# Mutating a minibinder against a CobQ/CobB/MinD/ParA domain protein

The starting design is a helical minibinder of 75 residues. It lays its first and third helices against a mostly helical patch of the target, a CobQ/CobB/MinD/ParA nucleotide binding domain-containing protein from Cyanophyceae.

Target sequence: MIKIVVNATKGGVGKTTVATNIALLLAQQNKRVWALDLAGRGRMARFLESTSYFNNSTNKIDIPETETLPDSFSGASDYDFLVADTDDYYKVPATIVTQRGWRLIIPIVPDDSVGVEDIVEETASLLNFGLLTNLVPRARIVVNNRHHNDNYEQLYHQVYKQVEAASIDEFLSNQWLPFVNLSPFDFTSDEVFSKTLGSVLSELGI

Starting design: SAEDRRLTKEFKQIVNNAFDDLEKQVRAKPASKALTQELADLRKEFEEANPSTQKPVIAAGHRLGLIKKKYRRSQ

Predicted complex (target, then binder):
């Protein structure tokens, strides 16, 4: 079972939407998915349950009733992927970056009112802590065009400069997630979004 | 909480093991005088602070990770 975590230290970056769409994309590829909501609000569960895919008889996504990372993954042989949505708390991400079995996705919204420098600094602290274990964290920083900005190529370059200055540019995805004007939270019907998200997963060896 | 104290202890063990490993490497294959001093100063600071929560431990680990990167690139 491959384990994927979507994490951010700030709200409004599209973390839960990204996690939801990873689960949907993998399940639509006939993968069995264990969707784990660690954010403590059940938001990923509500997003998935609102989709046409999840309510279809062909659904391959299961949502466990646990709100914590399990001590063991009993029944893990029944699933191809675990997709977890986490809060902006340090405990889970710091544990994950020191372990071999996890892939970490960190979405950033550069056109938000929140300072990108602070997000990059916190992300650098996390990733450099993980490098202490002589393991390269399987992590990607992903620029997310959540608010549809025409200057997104320039904003991507600004993020690149900041991650380079923080010595974490090796973790920046060369892709950015396009704006999708879809409702509900299922963006997988958009071909560009799905292809781009698939490319990000491929960078993590998925 | 007891879980927070346990995780803090676990993260401190990761940082201390990384100090020991890097110091062993530097003894076997010397770094610059400046980098060796930076490593020693950071370890002294970390031991004197003796942090009791996760965030300052992770921050110390970040600084150590940067020293490790500098050392690796100099080799």
């Amino acid at each position: 079972m491959i384990k994927i975590v979507v994490n951010a230290t700030k709200g409004g970056v599209g973390k839960t939407t990204v996690a939801t769409n990873i689960a949907l994309l993998l399940a639509q590829q006939n993968k069995r998915v264990w969707a784990l909501d660690l954010a403590g609000r059940g938001r990923m569960a509500r997003f998935l349950e609102s989709t046409s895919y999840f309510n279809n008889s062909t659904n391959k996504i299961d949502i466990p009733e646990t709100e914590t990372l399990p001590d063991s993954f009993s029944g893990a042989s029944d699933y191809d992927f675990l997709v977890a949505d986490t809060d902006d708390y340090y405990k889970v991400p710091a544990t994950i970056v020191t372990q071999r079995g996890w892939r970490l996705i960190i979405p950033i919204v550069p056109d938000d009112s929140v300072g990108v420098e602070d997000i990059v600094e916190e992300t650098a602290s996390l990733l450099n802590f993980g490098l202490l274990t002589n393991l390269v964290p399987r992590a990607r920083i992903v620029v997310n065009n959540r608010h549809h900005n025409d200057n997104y190529e320039q904003l991507y370059h600004q993020v690149y400069k900041q991650v380079e200055a923080a010595s974490i540019d090796e973790f920046l995805s060369n892709q950015w997630l396009p704006f999708v004007n879809l409702s509900p939270f299922d963006f997988t019907s958009d071909e560009v979004f799905s292809k781009t998200l698939g490319s990000v997963l491929s960078e993590l060896g998925i | 909480s007891a879980e927070d104290r346990r995780l803090t202890k676990e993260f401190k063990q990761i940082v201390n093991n990384a100090f020991d490993d890097l110091e062993k490497q530097v003894r076997a294959k010397p770094a610059s005088k400046a980098l060796t001093q930076e490593l020693a100063d950071l370890r002294k600071e970390f031991e004197e602070a003796n942090p009791s929560t996760q965030k300052p431990v992770i921050a110390a680990g970040h600084r150590l990770g940067l020293i490790k990167k500098k050392y690796r690139r100099s080799q």

Nothing here is measured: the structures are predicted, and each outcome reflects how a model scores the mutant's interface.

Residues numbered up to 75 below are the binder's, and all higher numbers are the target's. F11, I14, V15 and I58 gather around the target's F129, while A18 and L64 meet L132. D4 forms a salt bridge with K91, and H62 and K69 hydrogen-bond to N128. Each mutant is made from and compared with the reference, the best design so far.

## A18L

What happens when A18 in helix 1 grows into leucine?

The mutant ranks far lower. Alanine rests against the target's L132, but with leucine the model cannot place the binder reliably. The space there probably fits little more than a methyl group.

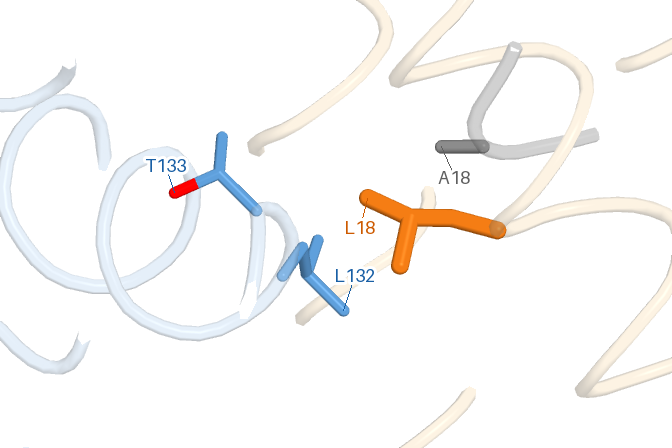
A18L beside the target's L132 and T133, with the old side chain gray, the new one orange and target residues blue. These views use one predicted model apiece and draw its polar contacts as dashes; the discussion ignores those that don't recur across predictions.

## H62N

How does asparagine compare with histidine at position 62 in helix 3?

The two rank about the same, and H62 stays. Asparagine loses touch with the target's A124 but keeps the S125 contact and the hydrogen bond to N128, suggesting that the ring is dispensable.

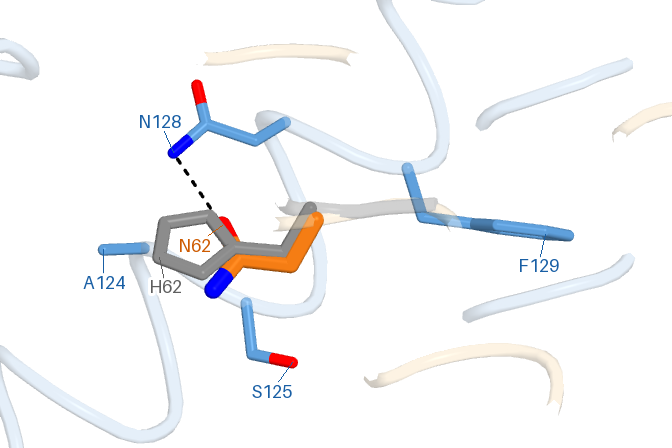
H62N with the target's A124, S125, N128 and F129.

## D4M

What does methionine do in place of D4, early in helix 1?

It is computed to be unfavorable. Being uncharged, methionine cannot keep the salt bridge to the target's K91, and it finds no lasting partner. The binder's E3 takes over the bridge and I14 reaches T133, but F11 leaves T95.

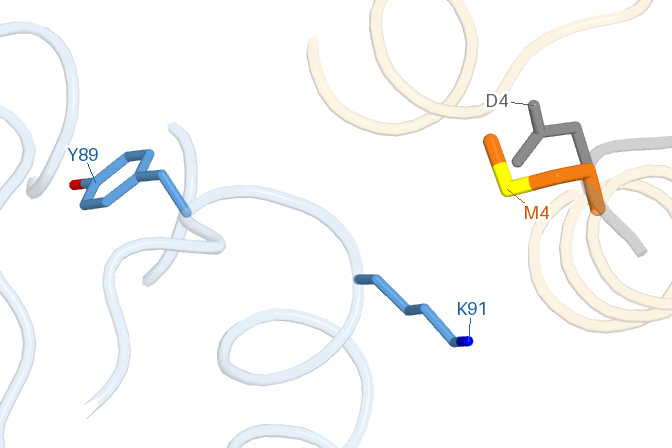
D4M near the target's Y89 and K91.

## K69T

What follows when K69 in helix 3 becomes threonine?

The rank is essentially unchanged, and K69 is kept. Lysine hydrogen-bonds to the target's N128 and the S167 backbone and forms a salt bridge with E170. The shorter threonine does none of this, so these links seem to add little, perhaps because water competes for them.

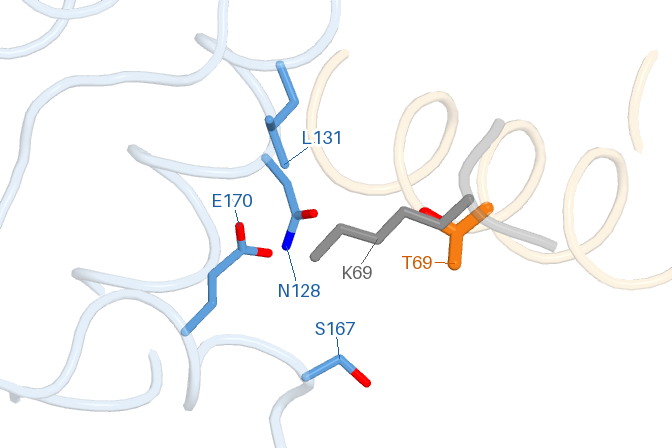
K69T with the target's N128, S167 and E170.

## I58Y

How does tyrosine fare in place of I58 in helix 3?

By the model, this mutant is far less likely to bind. Isoleucine nestles among the target's Y90, A94 and F129, whereas tyrosine trades Y90 for L126. Although K68 gains a hydrogen bond to the L131 backbone, K55 parts from Y90 and F11 from T95. The long ring and its hydroxyl may fit this hydrophobic site poorly.

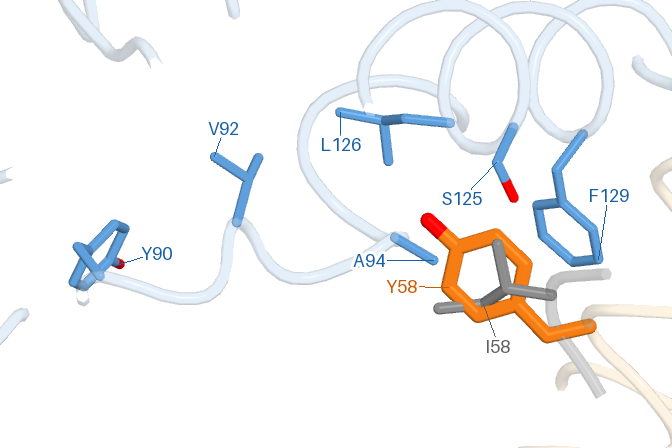
I58Y among the target's Y90, A94, L126 and F129.

## I58W

And tryptophan at the same position?

It ranks lower than the reference. The ring keeps isoleucine's partners and adds the target's L126, yet F11 loses T95 and the K91 salt bridge passes from D4 to E3. Extra bulk here plausibly shifts helix 1, offsetting any gain from the added contact.

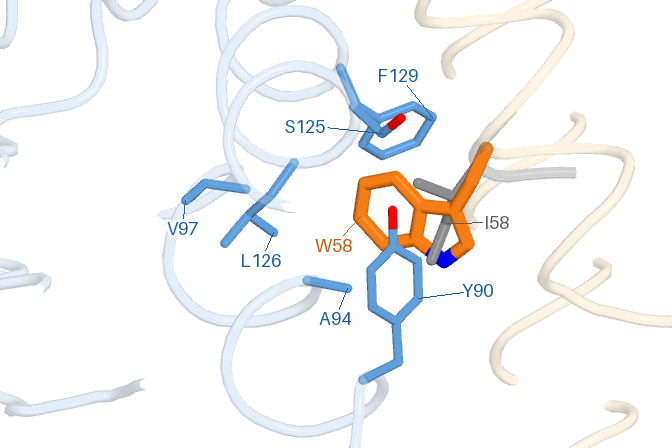
I58W among the target's Y90, A94, L126 and F129.

## K68A

What comes of trimming K68 in helix 3 to alanine?

The result is inferior by the score. Lysine only grazes the target's L131 and L132, and alanine has no persistent contact. So faint an interaction does not readily explain the drop.

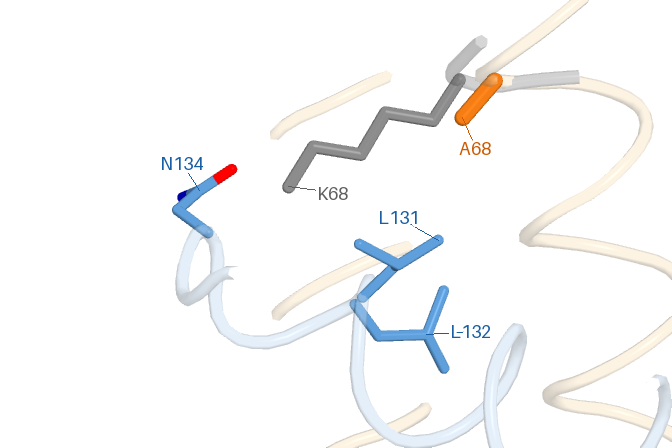
K68A near the target's L131, L132 and N134.

## H62Q

How does glutamine serve in place of H62?

The mutation is computed to be unfavorable. Glutamine still touches the target's A124, S125 and N128 but lacks the hydrogen bond to N128. I58 also slips from Y90 and A94, and F11 from T95. One methylene longer than asparagine, glutamine may hold its amide in a less useful spot.

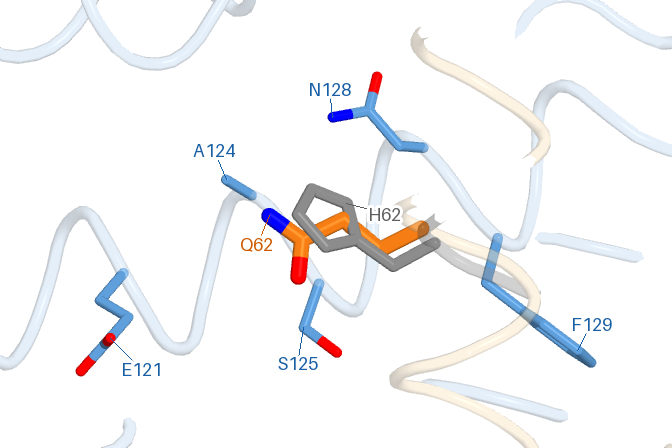
H62Q with the target's A124, S125 and N128.

## F11N

What if F11 in helix 1 becomes asparagine?

Binding is less likely, by the model. Phenylalanine spans the target's A94, T95 and F129, while the small polar amide reaches only F129. D4 and L7 also lose K91, and K55 loses Y90, which suggests that the ring seats this whole end of the binder.

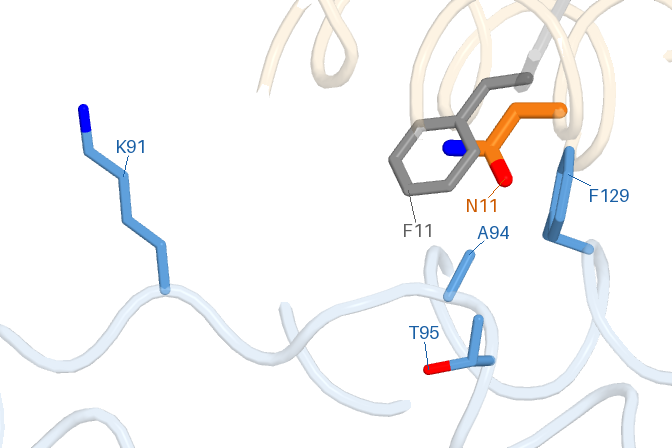
F11N with the target's K91, A94, T95 and F129.

## I58A

What is the effect of alanine at position 58?

The design ranks far lower. Without isoleucine filling the space among the target's Y90, A94 and F129, the model finds no dependable binding arrangement. Taken with the aromatic mutants, this points to a site suited to a medium-sized hydrophobic side chain.

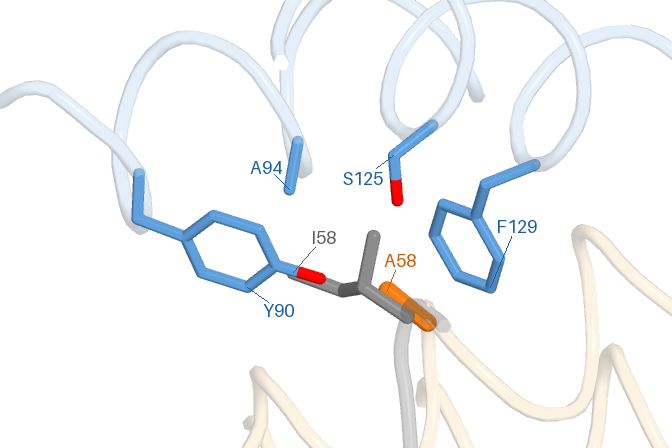
I58A facing the target's Y90, A94 and F129.

## G61I

How does the design respond when G61 in helix 3 becomes isoleucine?

It is far inferior by the score. Glycine lies just within reach of the target's N128, F129 and L132, and with isoleucine the binder's placement becomes uncertain. A branched side chain probably obstructs the close approach of the helices.

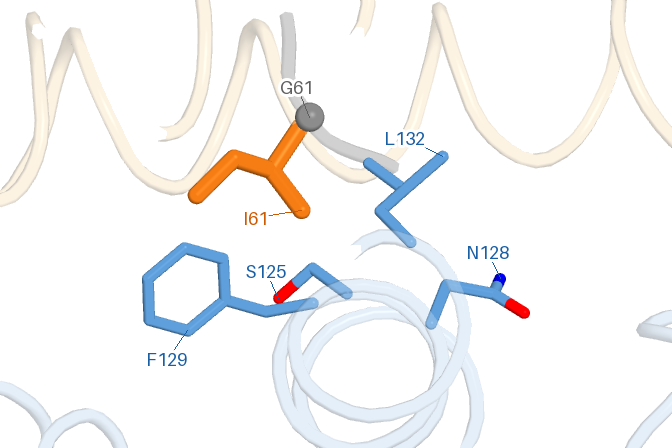
G61I opposite the target's N128, F129 and L132.

## K69L

Where does leucine at position 69 leave the design?

It ranks lower. Leucine gives up lysine's polar links and merely brushes the target's N128 and S167. Since threonine sheds those links without penalty, the cost may come from a greasy group in polar surroundings, or from the accompanying loss of H62's hydrogen bond to N128.

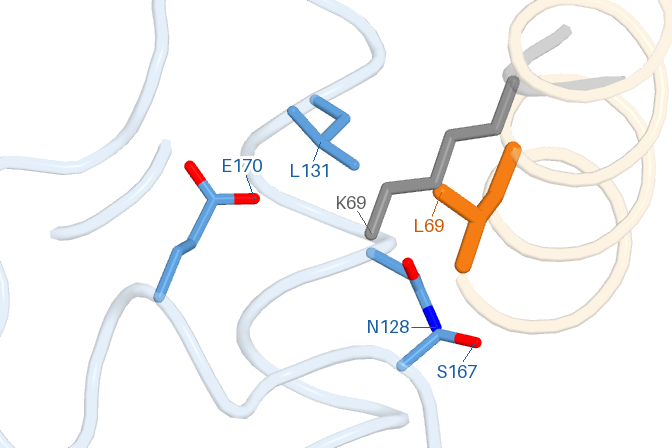
K69L with the target's N128, S167 and E170.

## H62S

What does serine do in place of H62?

The mutant ranks far higher and becomes the reference. Serine gives up the target's A124 and N128, stays against S125 and hydrogen-bonds to its backbone. I14 moves from F129 to L132, K68 bonds to the L131 backbone, and K69 loses its bond to N128. A very short polar side chain may let helix 3 settle more snugly.

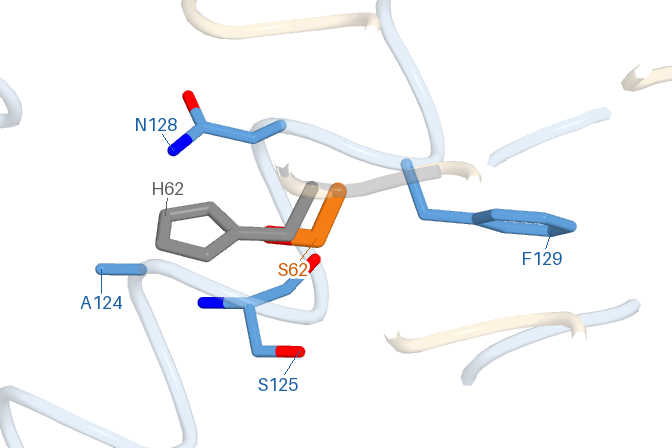
H62S with the target's A124, S125, N128 and F129.

## S62K

What if that serine is then exchanged for lysine?

This is computed to be strongly unfavorable, so S62 stays. Lysine stretches across the target's A124, S125 and N128 without serine's hydrogen bond, while F11 loses T95 and I14 loses L132. As with glutamine, a long flexible chain appears ill suited to this spot.

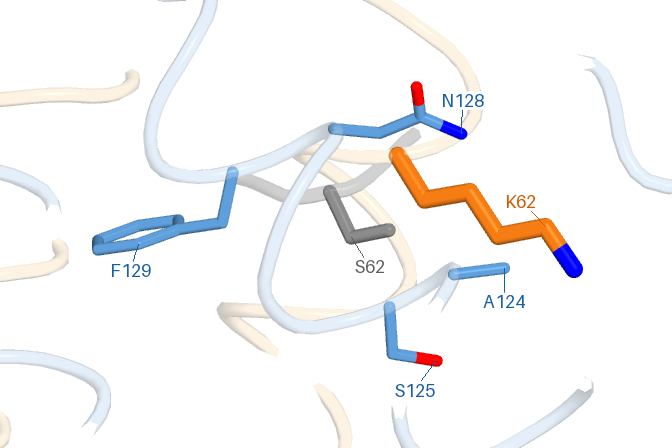
S62K with the target's A124, S125 and N128.

## G65Y

How does tyrosine fare in place of G65 in helix 3?

It is superior by the score and joins S62 in the reference. Glycine scarcely reaches the target's N128, L131 and L132, whereas the ring lies against them, probably covering exposed hydrophobic surface. S62 switches its hydrogen bond from S125 to N128, I14 returns from L132 to F129, and K68 releases the L131 backbone. Unlike position 61, one turn away, this site seems to have room.

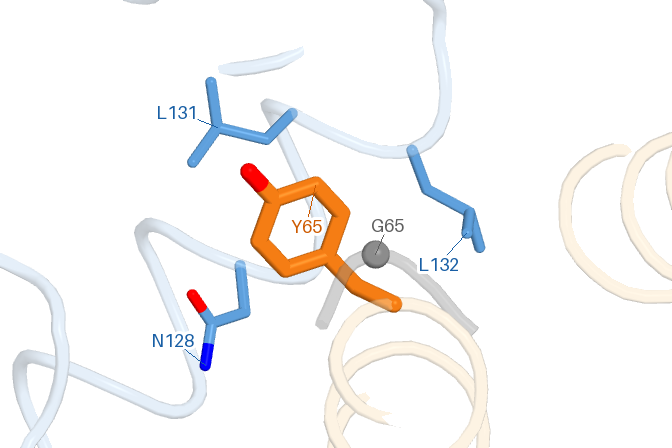
G65Y beside the target's N128, L131 and L132.

## K24A

What happens when K24 in helix 1 becomes alanine?

The mutation is computed to be neutral and is not carried forward. Neither side chain has a steady hold on the target. V15 picks up contact with the target's F129, to no evident effect.

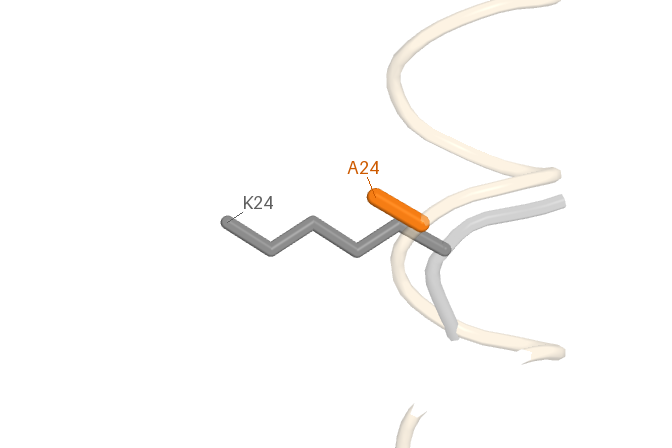
K24A, with no target residue near enough to be drawn.

## T53P

What does proline do at T53, in the loop before helix 3?

The mutant is more likely to bind, by the model, and becomes the reference. Neither residue steadily engages the target, and K55 loses a hydrogen bond to Y90, so contacts do not explain the gain. Proline restricts the backbone and might steady the entry into helix 3.

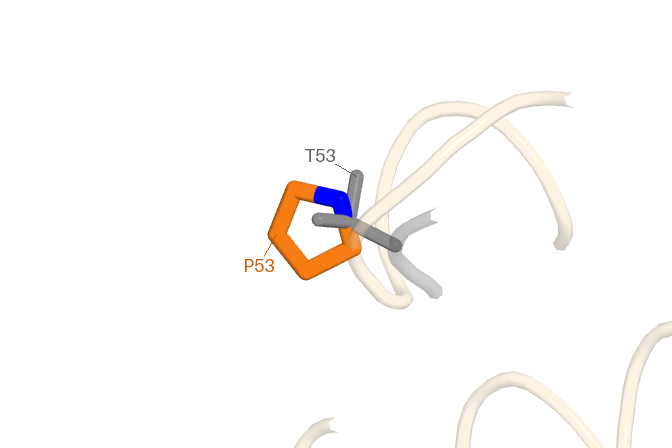
T53P, with no target residue near enough to be drawn.

## H62S, G65Y and T53P together

The best design carries these three mutations and ranks far higher than the start, with a confidently predicted interface.

Final design: SAEDRRLTKEFKQIVNNAFDDLEKQVRAKPASKALTQELADLRKEFEEANPSPQKPVIAAGSRLYLIKKKYRRSQ

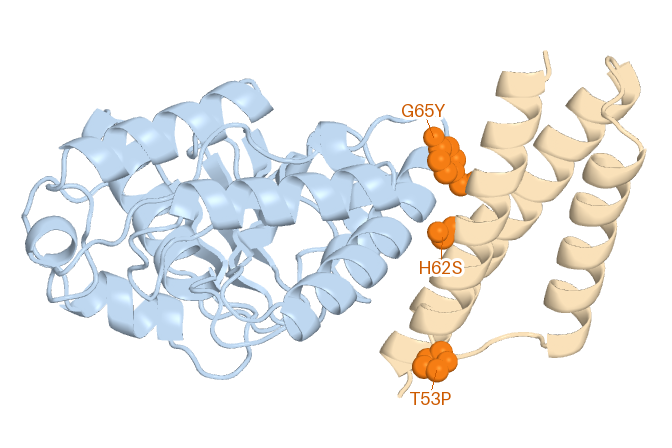
The whole final complex, with the target pale blue, the binder pale orange, and P53, S62 and Y65 as orange spheres.

What does this target want from a binder?

The predictions favor a hydrophobic center around the target's Y90, A94 and F129, with phenylalanine at binder position 11 and a medium aliphatic residue such as isoleucine at 58, flanked by I14. Along helix 3 they favor a small hydrogen-bonding residue at 62, facing S125 and N128, and tyrosine at 65, covering L131 and L132 alongside L64. Proline suits loop position 53.

Around that center, they favor an acid at position 4 for the target's K91, which E3 also pairs with in the final model. They prefer lysine to alanine at 68, where it ends up hydrogen-bonding to N134 and the L132 backbone. K55 also forms a salt bridge with E122, though no mutant tests its worth.

The modelled outcomes argue against bulk at 18 and 61, alanine or large aromatics at 58, long flexible side chains at 62, a small polar residue at 11, and hydrophobic replacements for the charges at 4 and 69.